Interviewer: The target is the heat-responsive suppressor HrsA, from Spirochaetota.

Target sequence: MPVLCDFIGQDGFLLHPGFGDARSLFASMLPALGSKCRTEDHEKLLDGLLSREELSSTAIGHECAVPHIHSDLVSETGIVIAVLDRSLDFGEELPVRIVCLLAGPVGETNQHLQLLSRVCQFLYDDEFRARMIACTTVDELRDLVQKRDAR

Starting nanobody, numbered sequentially rather than by an antibody scheme: QVQLVESGGGLVQAGGSLRLSCAVSGRTVSTFNTGWFRQAPGKEREFVATIRRSDGETLYADSVKGRFTISRDTAKNMVFLQMNSLKIEDTALYYCAVFSSRSDDIFMVVLKADYWGQGTQVTVSS

A model of the two together, with the target as the first chain:
Amino acid sequence: MPVLCDFIGQDGFLLHPGFGDARSLFASMLPALGSKCRTEDHEKLLDGLLSREELSSTAIGHECAVPHIHSDLVSETGIVIAVLDRSLDFGEELPVRIVCLLAGPVGETNQHLQLLSRVCQFLYDDEFRARMIACTTVDELRDLVQKRDAR
Amino acid sequence: QVQLVESGGGLVQAGGSLRLSCAVSGRTVSTFNTGWFRQAPGKEREFVATIRRSDGETLYADSVKGRFTISRDTAKNMVFLQMNSLKIEDTALYYCAVFSSRSDDIFMVVLKADYWGQGTQVTVSS
Repeated sequence: MPVLCDFIGQDGFLLHPGFGDARSLFASMLPALGSKCRTEDHEKLLDGLLSREELSSTAIGHECAVPHIHSDLVSETGIVIAVLDRSLDFGEELPVRIVCLLAGPVGETNQHLQLLSRVCQFLYDDEFRARMIACTTVDELRDLVQKRDAR
Repeated sequence: QVQLVESGGGLVQAGGSLRLSCAVSGRTVSTFNTGWFRQAPGKEREFVATIRRSDGETLYADSVKGRFTISRDTAKNMVFLQMNSLKIEDTALYYCAVFSSRSDDIFMVVLKADYWGQGTQVTVSS
């Protein structure tokens, strides 16, 4: 069974990134994919993420959203987690404070379903979400997620 | 008023088979992305299988791939999970769940299902 943190790079934890809207937030998260997605492909990947969001918001309640895309622009599955210092409107009139973005290659659908199911387990845990929001450093956030994922 | 009722669970020996049923009422089953999930005592609920509303494409968790088959029958308005070569590790409460949004995004049934059944228990003994 994949462990969630195997798919989160060292720079894959963002605490209080700057953003104006969903597009600018996603744009700030994509560099954390590192070599999994070339910088020159980021704009196309952004367009895909926003198009997917337009069909059905990935806001799942509990102030969380899980934007995701499956693209041949991505060589290996990557997950980026951002905790926001203010609410972002993701549609459906629900504010979002935690964003877990998944980008992965086409054809890894089974892996992606299993990873997204595990993300959901973490984000529906009220105590865990409260601890994520309370983090004051990236190291604290990373350690929190790593410990939860090890359970 | 959409309702889901699972049935077909029970006690079965390792290596045996069971077929779970999910009776859907209120709407035609082909209007949903549908998933089966399971939860063992003391563990988190996990994804088992899904079938896409638009084309019936199926996807499976690695732990059940090759052993379990999800299918649907629009005439009976039902979804099924055929479980073969059962293992002790398959012991769990099994739920069906559906996602009915305009999106055909199969991942949303995993992230935010609209309707859940109450579950049917499957117990695999040695």

The structures and binding effects are predictions, not measurements, and may be mistaken.

The first round is S103H, in the binder's CDR3 loop, where the serine rests against the target's L55 and S56. Is this a gain-of-affinity substitution?

Designer: No, predicted affinity is about the same. Histidine keeps the contact with L55 and loses the one with S56, so the ring seems to fit without adding anything useful. The starting design remains the template.

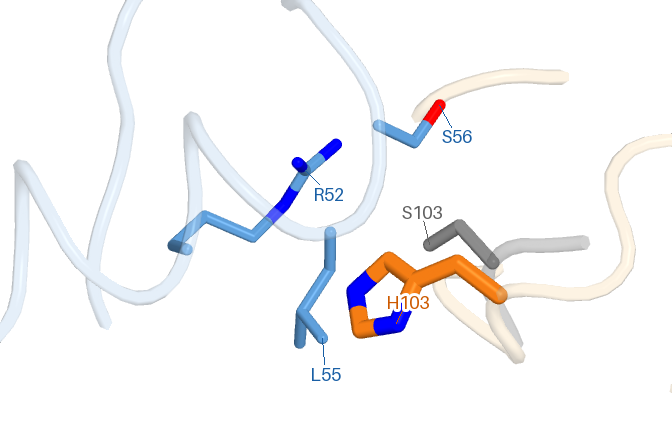
S103H beside the target's R52, L55 and S56, with the old side chain gray, the new one orange and target residues blue. Only one of the repeated predictions is pictured each time, with dashes for its possible hydrogen bonds; the discussion ignores those that don't recur across predictions.

Interviewer: K112, also in CDR3, lies against the target's I60. With K112W, does the binder become less sticky?

Designer: Yes, it is predicted to be less sticky. Tryptophan touches both I60 and the target's Y124, but the binder's framework loses contacts with the target's Q121 and a hydrogen bond to Q114. The bulky ring may shift the whole binder, costing more than it gains. Lysine stays.

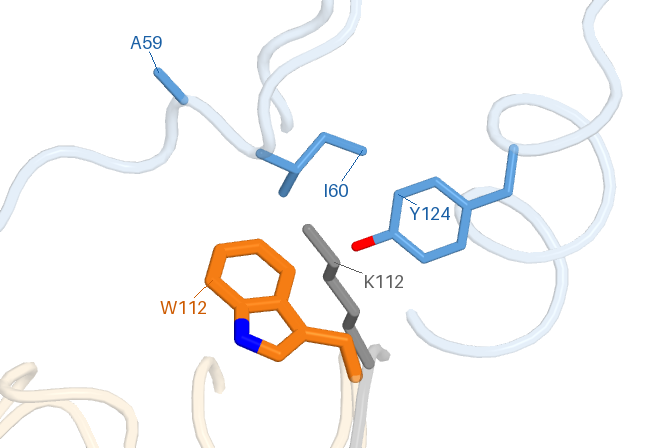
K112W near the target's A59, I60 and Y124, with the old binder laid onto the new pose.

Interviewer: T28, in CDR1, has no lasting contact with the target. How does T28S alter recognition?

Designer: Predicted recognition is essentially unchanged. Serine makes no stable contact either, so the missing methyl group probably matters little. The template keeps threonine.

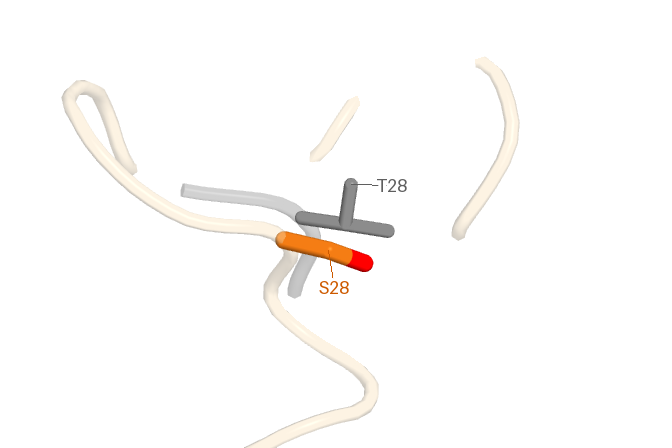
T28S, with no target residue close enough to be drawn.

Interviewer: Back to the binder's S103, against the target's L55 and S56. Does S103D make a better or a worse binder?

Designer: A better one, by prediction. Aspartate keeps both contacts, hydrogen-bonds to S56 and forms a salt bridge with the target's R52. The binder's K112 also gains a hydrogen bond to the target's S57 backbone. Placing a negative charge beside the arginine is the likely benefit, and S103D enters the template.

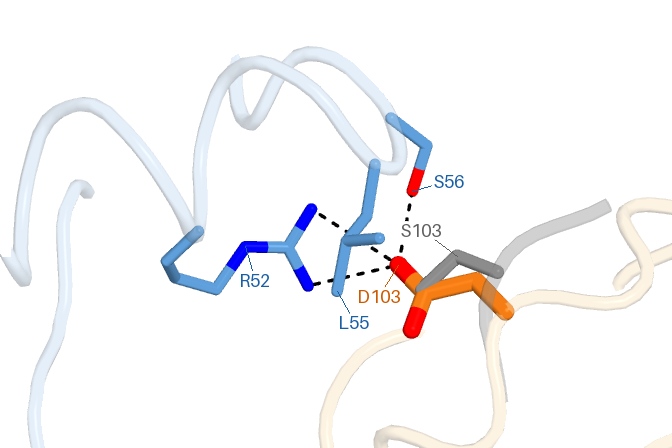
S103D with the target's R52, L55 and S56.

Interviewer: D103G removes that side chain, which engages the target's R52, L55 and S56. Is this variant a stronger binder?

Designer: No, it is predicted to be weaker. Glycine has no persistent target contact, and the binder's K112 loses its bond to S57. This suggests that the aspartate helps hold the loop against the target, so it stays.

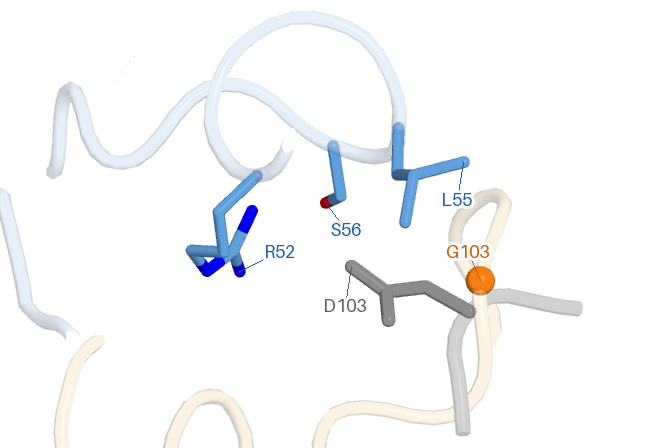
D103G alongside the target's R52, L55 and S56.

Interviewer: D103E lengthens the acid that pairs with the target's R52 and touches L55 and S56. Is it an improvement on the template?

Designer: No, the prediction is a step backward. Glutamate retains the salt bridge and the hydrogen bond to S56, but the binder's M108 loses contact with R52, and K112 again lets go of S57. Charge alone seems insufficient: the extra carbon may displace the neighbouring loop. Aspartate is retained.

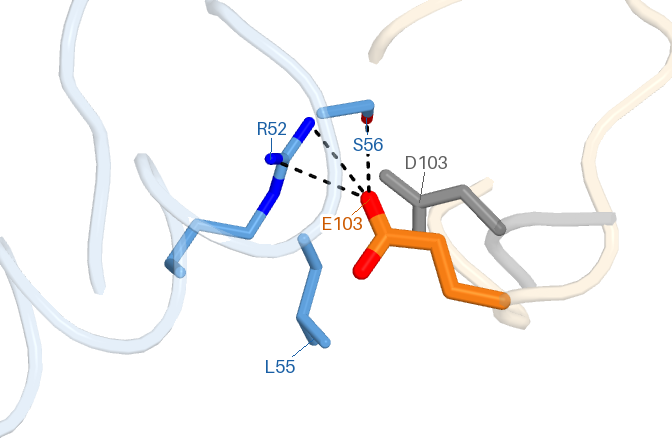
D103E next to the target's R52, L55 and S56.

Interviewer: L111, in CDR3, nestles against the target's V66, L116 and C120, and makes a backbone hydrogen bond to Y124. Is L111Y a gain-of-affinity substitution?

Designer: No, predicted affinity falls sharply. No reliable binding arrangement emerges, so there are no new contacts to describe. Tyrosine is probably too large and rigid for this hydrophobic site, and its hydroxyl may lack a partner. Leucine stays.

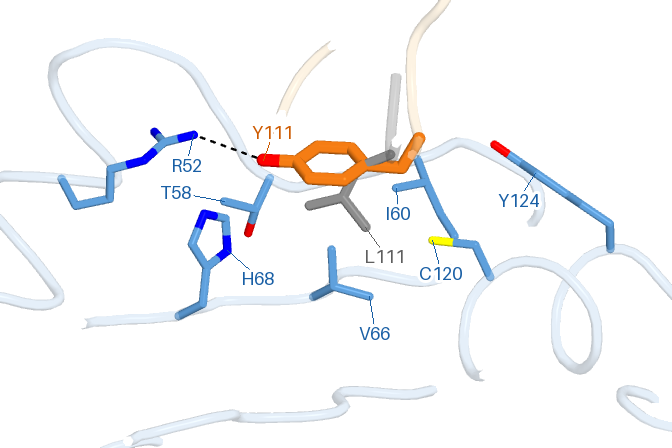
L111Y among the target's R52, T58, I60, V66, H68, C120 and Y124.

Interviewer: D105, in CDR3, forms a salt bridge with the target's R52 and a hydrogen bond with H68. Does D105Y make the binder less sticky?

Designer: Yes, far less sticky in the prediction, with no convincing placement on the target. Tyrosine removes the negative charge and adds bulk, which plausibly disrupts both interactions. The template is unchanged.

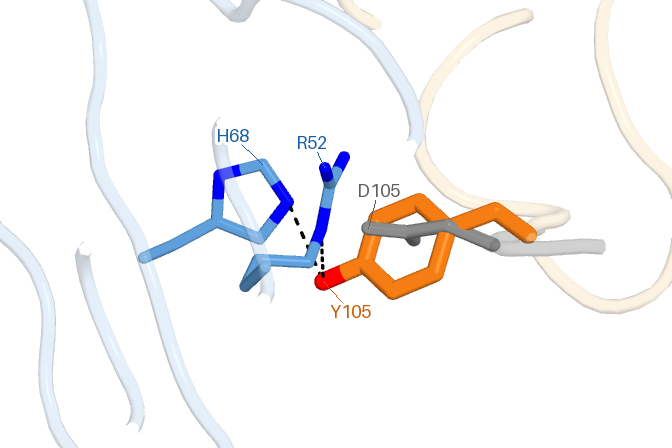
D105Y with the target's R52 and H68.

Interviewer: F107, in CDR3, touches the target's H68, H70, T109, H112, L113 and L116. How does F107G alter recognition?

Designer: Predicted recognition improves. Glycine only grazes L113 and L116, while the binder's I106 now meets L113, its S101 hydrogen-bonds to the target's S56, and its F47 reaches the target's Q114. The contacts don't fully explain the gain. The ring may have crowded the interface, or glycine may let the loop bend more comfortably. F107G joins S103D in the template.

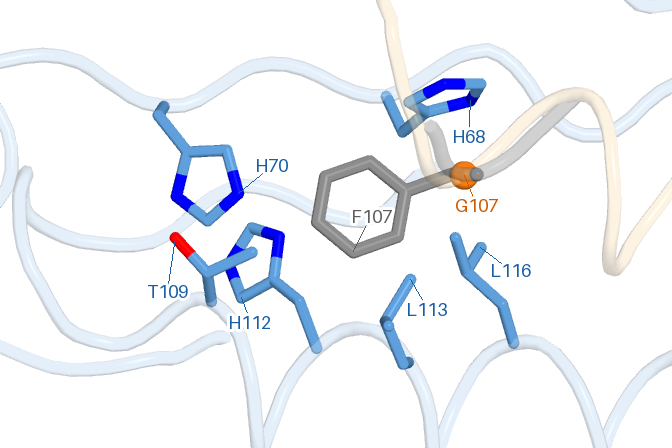
F107G near the target's H68, H70, T109, H112, L113 and L116.

Interviewer: The binder's L111 now touches the target's I60 as well as V66, L116 and C120. Does L111A make a better or a worse binder?

Designer: A much worse one, as modelled. Alanine keeps the backbone hydrogen bond to the target's Y124 but loses all the side-chain packing, and framework contacts with the target's Q114 and Q121 also slip. Taken with tyrosine, this suggests a hydrophobic pocket that needs filling without overfilling. Leucine remains.

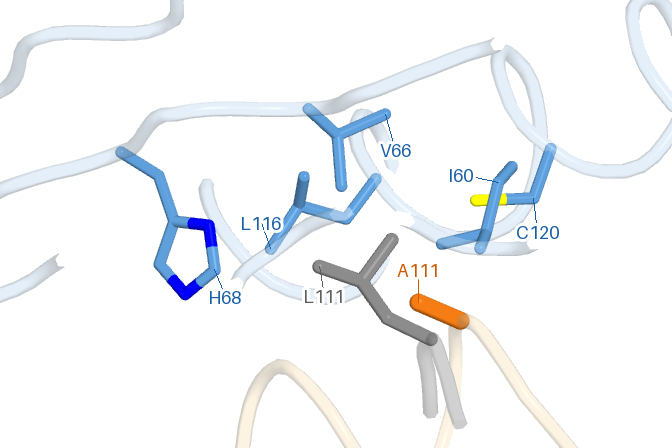
L111A among the target's I60, V66, H68, L116 and C120.

Interviewer: The binder's G107 just brushes the target's L113 and L116. Is the G107K variant a stronger binder?

Designer: No, it is expected to be weaker. Lysine lies against both leucines and the target's H68, and hydrogen-bonds to H70, but the binder's I106 loses L113 and its M108 loses the target's S56. Like phenylalanine, it may make its own contacts at its neighbours' expense. Glycine stays.

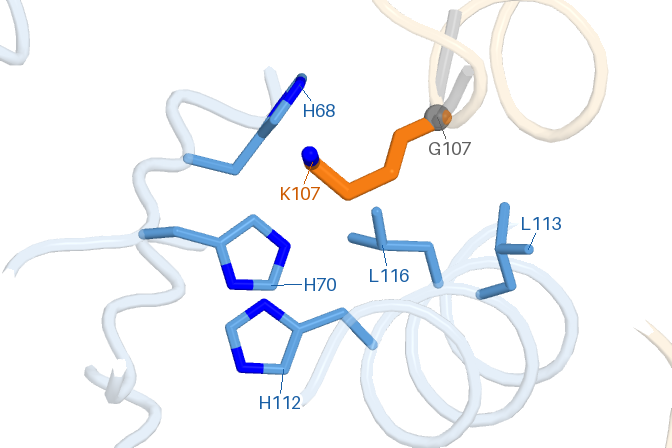
G107K beside the target's H68, H70, H112, L113 and L116.

Interviewer: D105T puts threonine in place of the binder's aspartate that links the target's R52 and H68. Is it an improvement on the template?

Designer: No, it is a large predicted step backward, and the model finds no dependable way to dock it. Threonine is small and polar yet fares badly, as tyrosine does, which points to the lost carboxylate rather than bulk alone. Aspartate is kept.

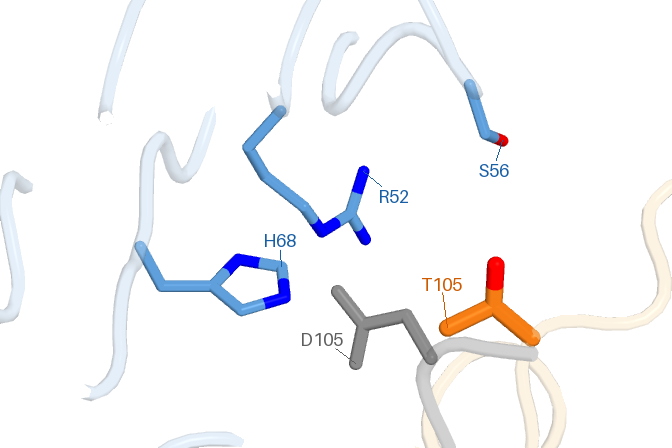
D105T near the target's R52, S56 and H68.

Interviewer: S101, in CDR3, hydrogen-bonds to the target's S56. Is S101T a gain-of-affinity substitution?

Designer: No, computed affinity drops steeply. Threonine keeps the hydrogen bond, and the only loss is between the binder's K112 and the target's A59, so the contacts don't account for so large an effect. The added methyl group might strain the loop. Serine stays.

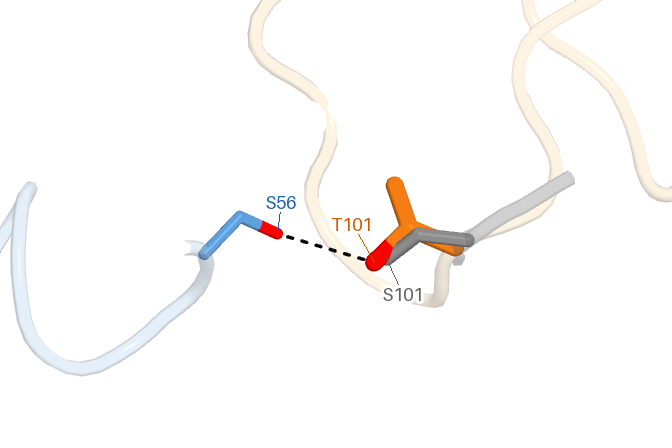
S101T with the target's S56.

Interviewer: M108, in CDR3, sits against the target's R52, S56 and T58. With M108E, does the binder become less sticky?

Designer: Yes, it is predicted to be much less sticky, and its position on the target becomes uncertain. An acid might seem to suit R52, but the binder's D103 and D105 already pair with that arginine. Another could repel them, and would be costly to bury where neutral methionine fits. Methionine remains.

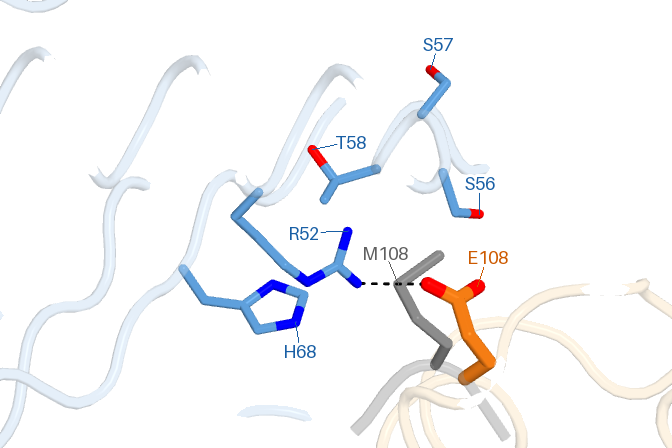
M108E among the target's R52, S56, S57, T58 and H68.

Interviewer: The binder's K112 now hydrogen-bonds to the backbone of the target's S57 and A59, and lies along A59 and I60. How does K112Y alter recognition?

Designer: Predicted recognition worsens greatly, leaving no trustworthy model of the complex. Lysine's slender chain can deliver an amino group to backbone oxygens, a job for which both tyrosine and tryptophan seem poorly shaped. The template keeps lysine.

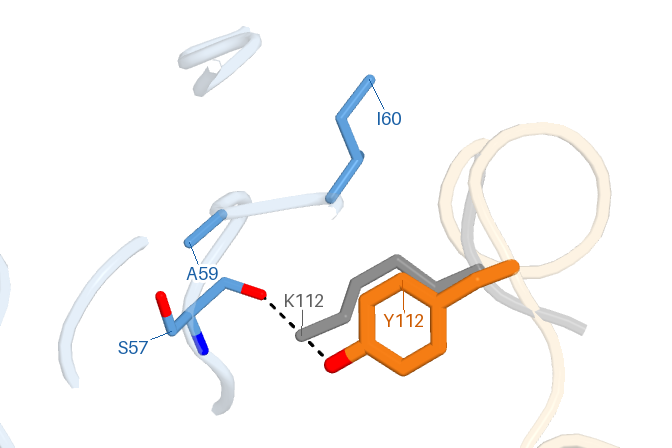
K112Y next to the target's S57, A59 and I60.

Interviewer: D105P replaces the binder's aspartate, still paired with the target's R52 and H68, with proline. Is the result a better or a worse binder?

Designer: Far worse, according to the prediction, with no credible bound arrangement. Proline may distort the loop, but what all three replacements share is the missing carboxylate, making that the simplest explanation. Aspartate stays.

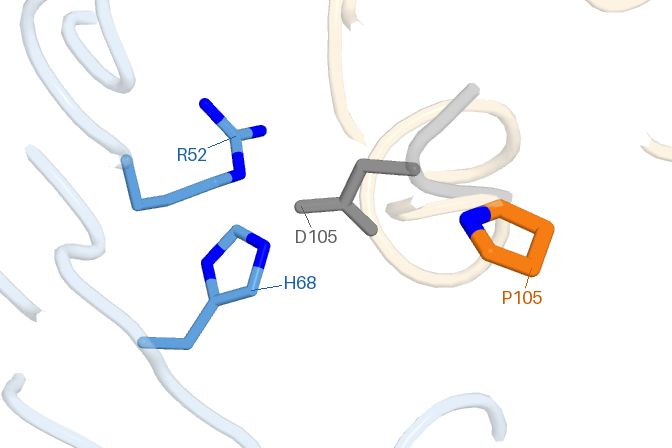
D105P beside the target's R52 and H68.

Interviewer: F99, near the start of CDR3, rests against the target's S56. Is the F99L variant a stronger binder?

Designer: No, it is modelled as weaker. Leucine makes no lasting target contact, and the binder's S101 and M108 both lose their hold on S56. The aromatic ring probably supports this part of the loop as well as touching the target. Phenylalanine is retained.

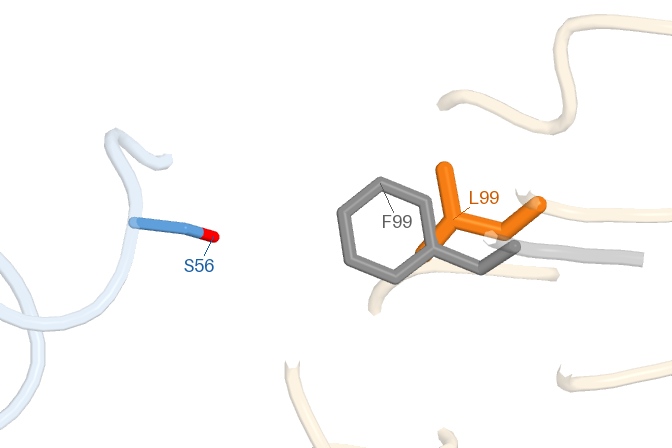
F99L with the target's S56.

Interviewer: L59, in the binder's CDR2, lies against the target's T109, N110 and L113. Is L59W an improvement on the template?

Designer: Yes, a predicted improvement. Tryptophan meets the same three residues, although the binder's K112 loses its packing against the target's A59 and I60. With no new partners, the reason is uncertain, but the broad ring may cover this helical surface more fully. L59W is carried forward.

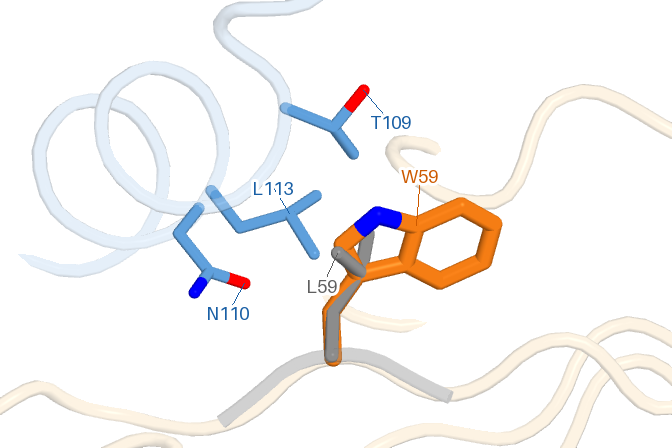
L59W against the target's T109, N110 and L113.

Interviewer: Which design is best overall?

Designer: The one combining L59W, S103D and F107G. It is predicted to bind far better than the starting nanobody, and its interface is modelled with confidence.

Final sequence: QVQLVESGGGLVQAGGSLRLSCAVSGRTVSTFNTGWFRQAPGKEREFVATIRRSDGETWYADSVKGRFTISRDTAKNMVFLQMNSLKIEDTALYYCAVFSSRDDDIGMVVLKADYWGQGTQVTVSS

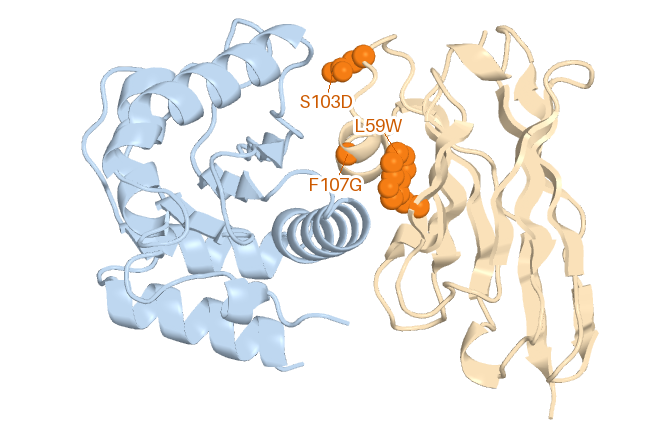
The whole final complex, with the target pale blue, the binder pale orange and side chains that differ from the start as orange spheres.

Interviewer: What does this target want from a binder?

Designer: The predictions favor an interface carried mainly by CDR3. Around the target's R52, they favor aspartates at binder positions 103 and 105, which also hydrogen-bond to the target's S56 and H68. The binder's F99, S101 and M108 gather around S56, where an aromatic ring, a small hydroxyl and a neutral, flexible chain are each preferred to the one alternative tried.

Binder position 111 appears to need a leucine-sized hydrophobe against the target's I60, V66 and L116, and position 112 a lysine that reaches the target's backbone at S57 and A59. Along the target's helix bearing L113, the predictions favor tryptophan at binder position 59 and glycine at 107. The binder's I106, V110 and framework residues F47, Y60 and D62 also meet that helix, and its E44 pairs with the target's R148 and R151, though none of these is tested by substitution.

In the binder, the predictions argue against losing either aspartate, lengthening D103, branching S101, swapping F99 for leucine, adding an acid at 108, shrinking L111, or putting aromatic rings at 111 or 112. They also disfavor large side chains at 107, even ones that touch more of the target.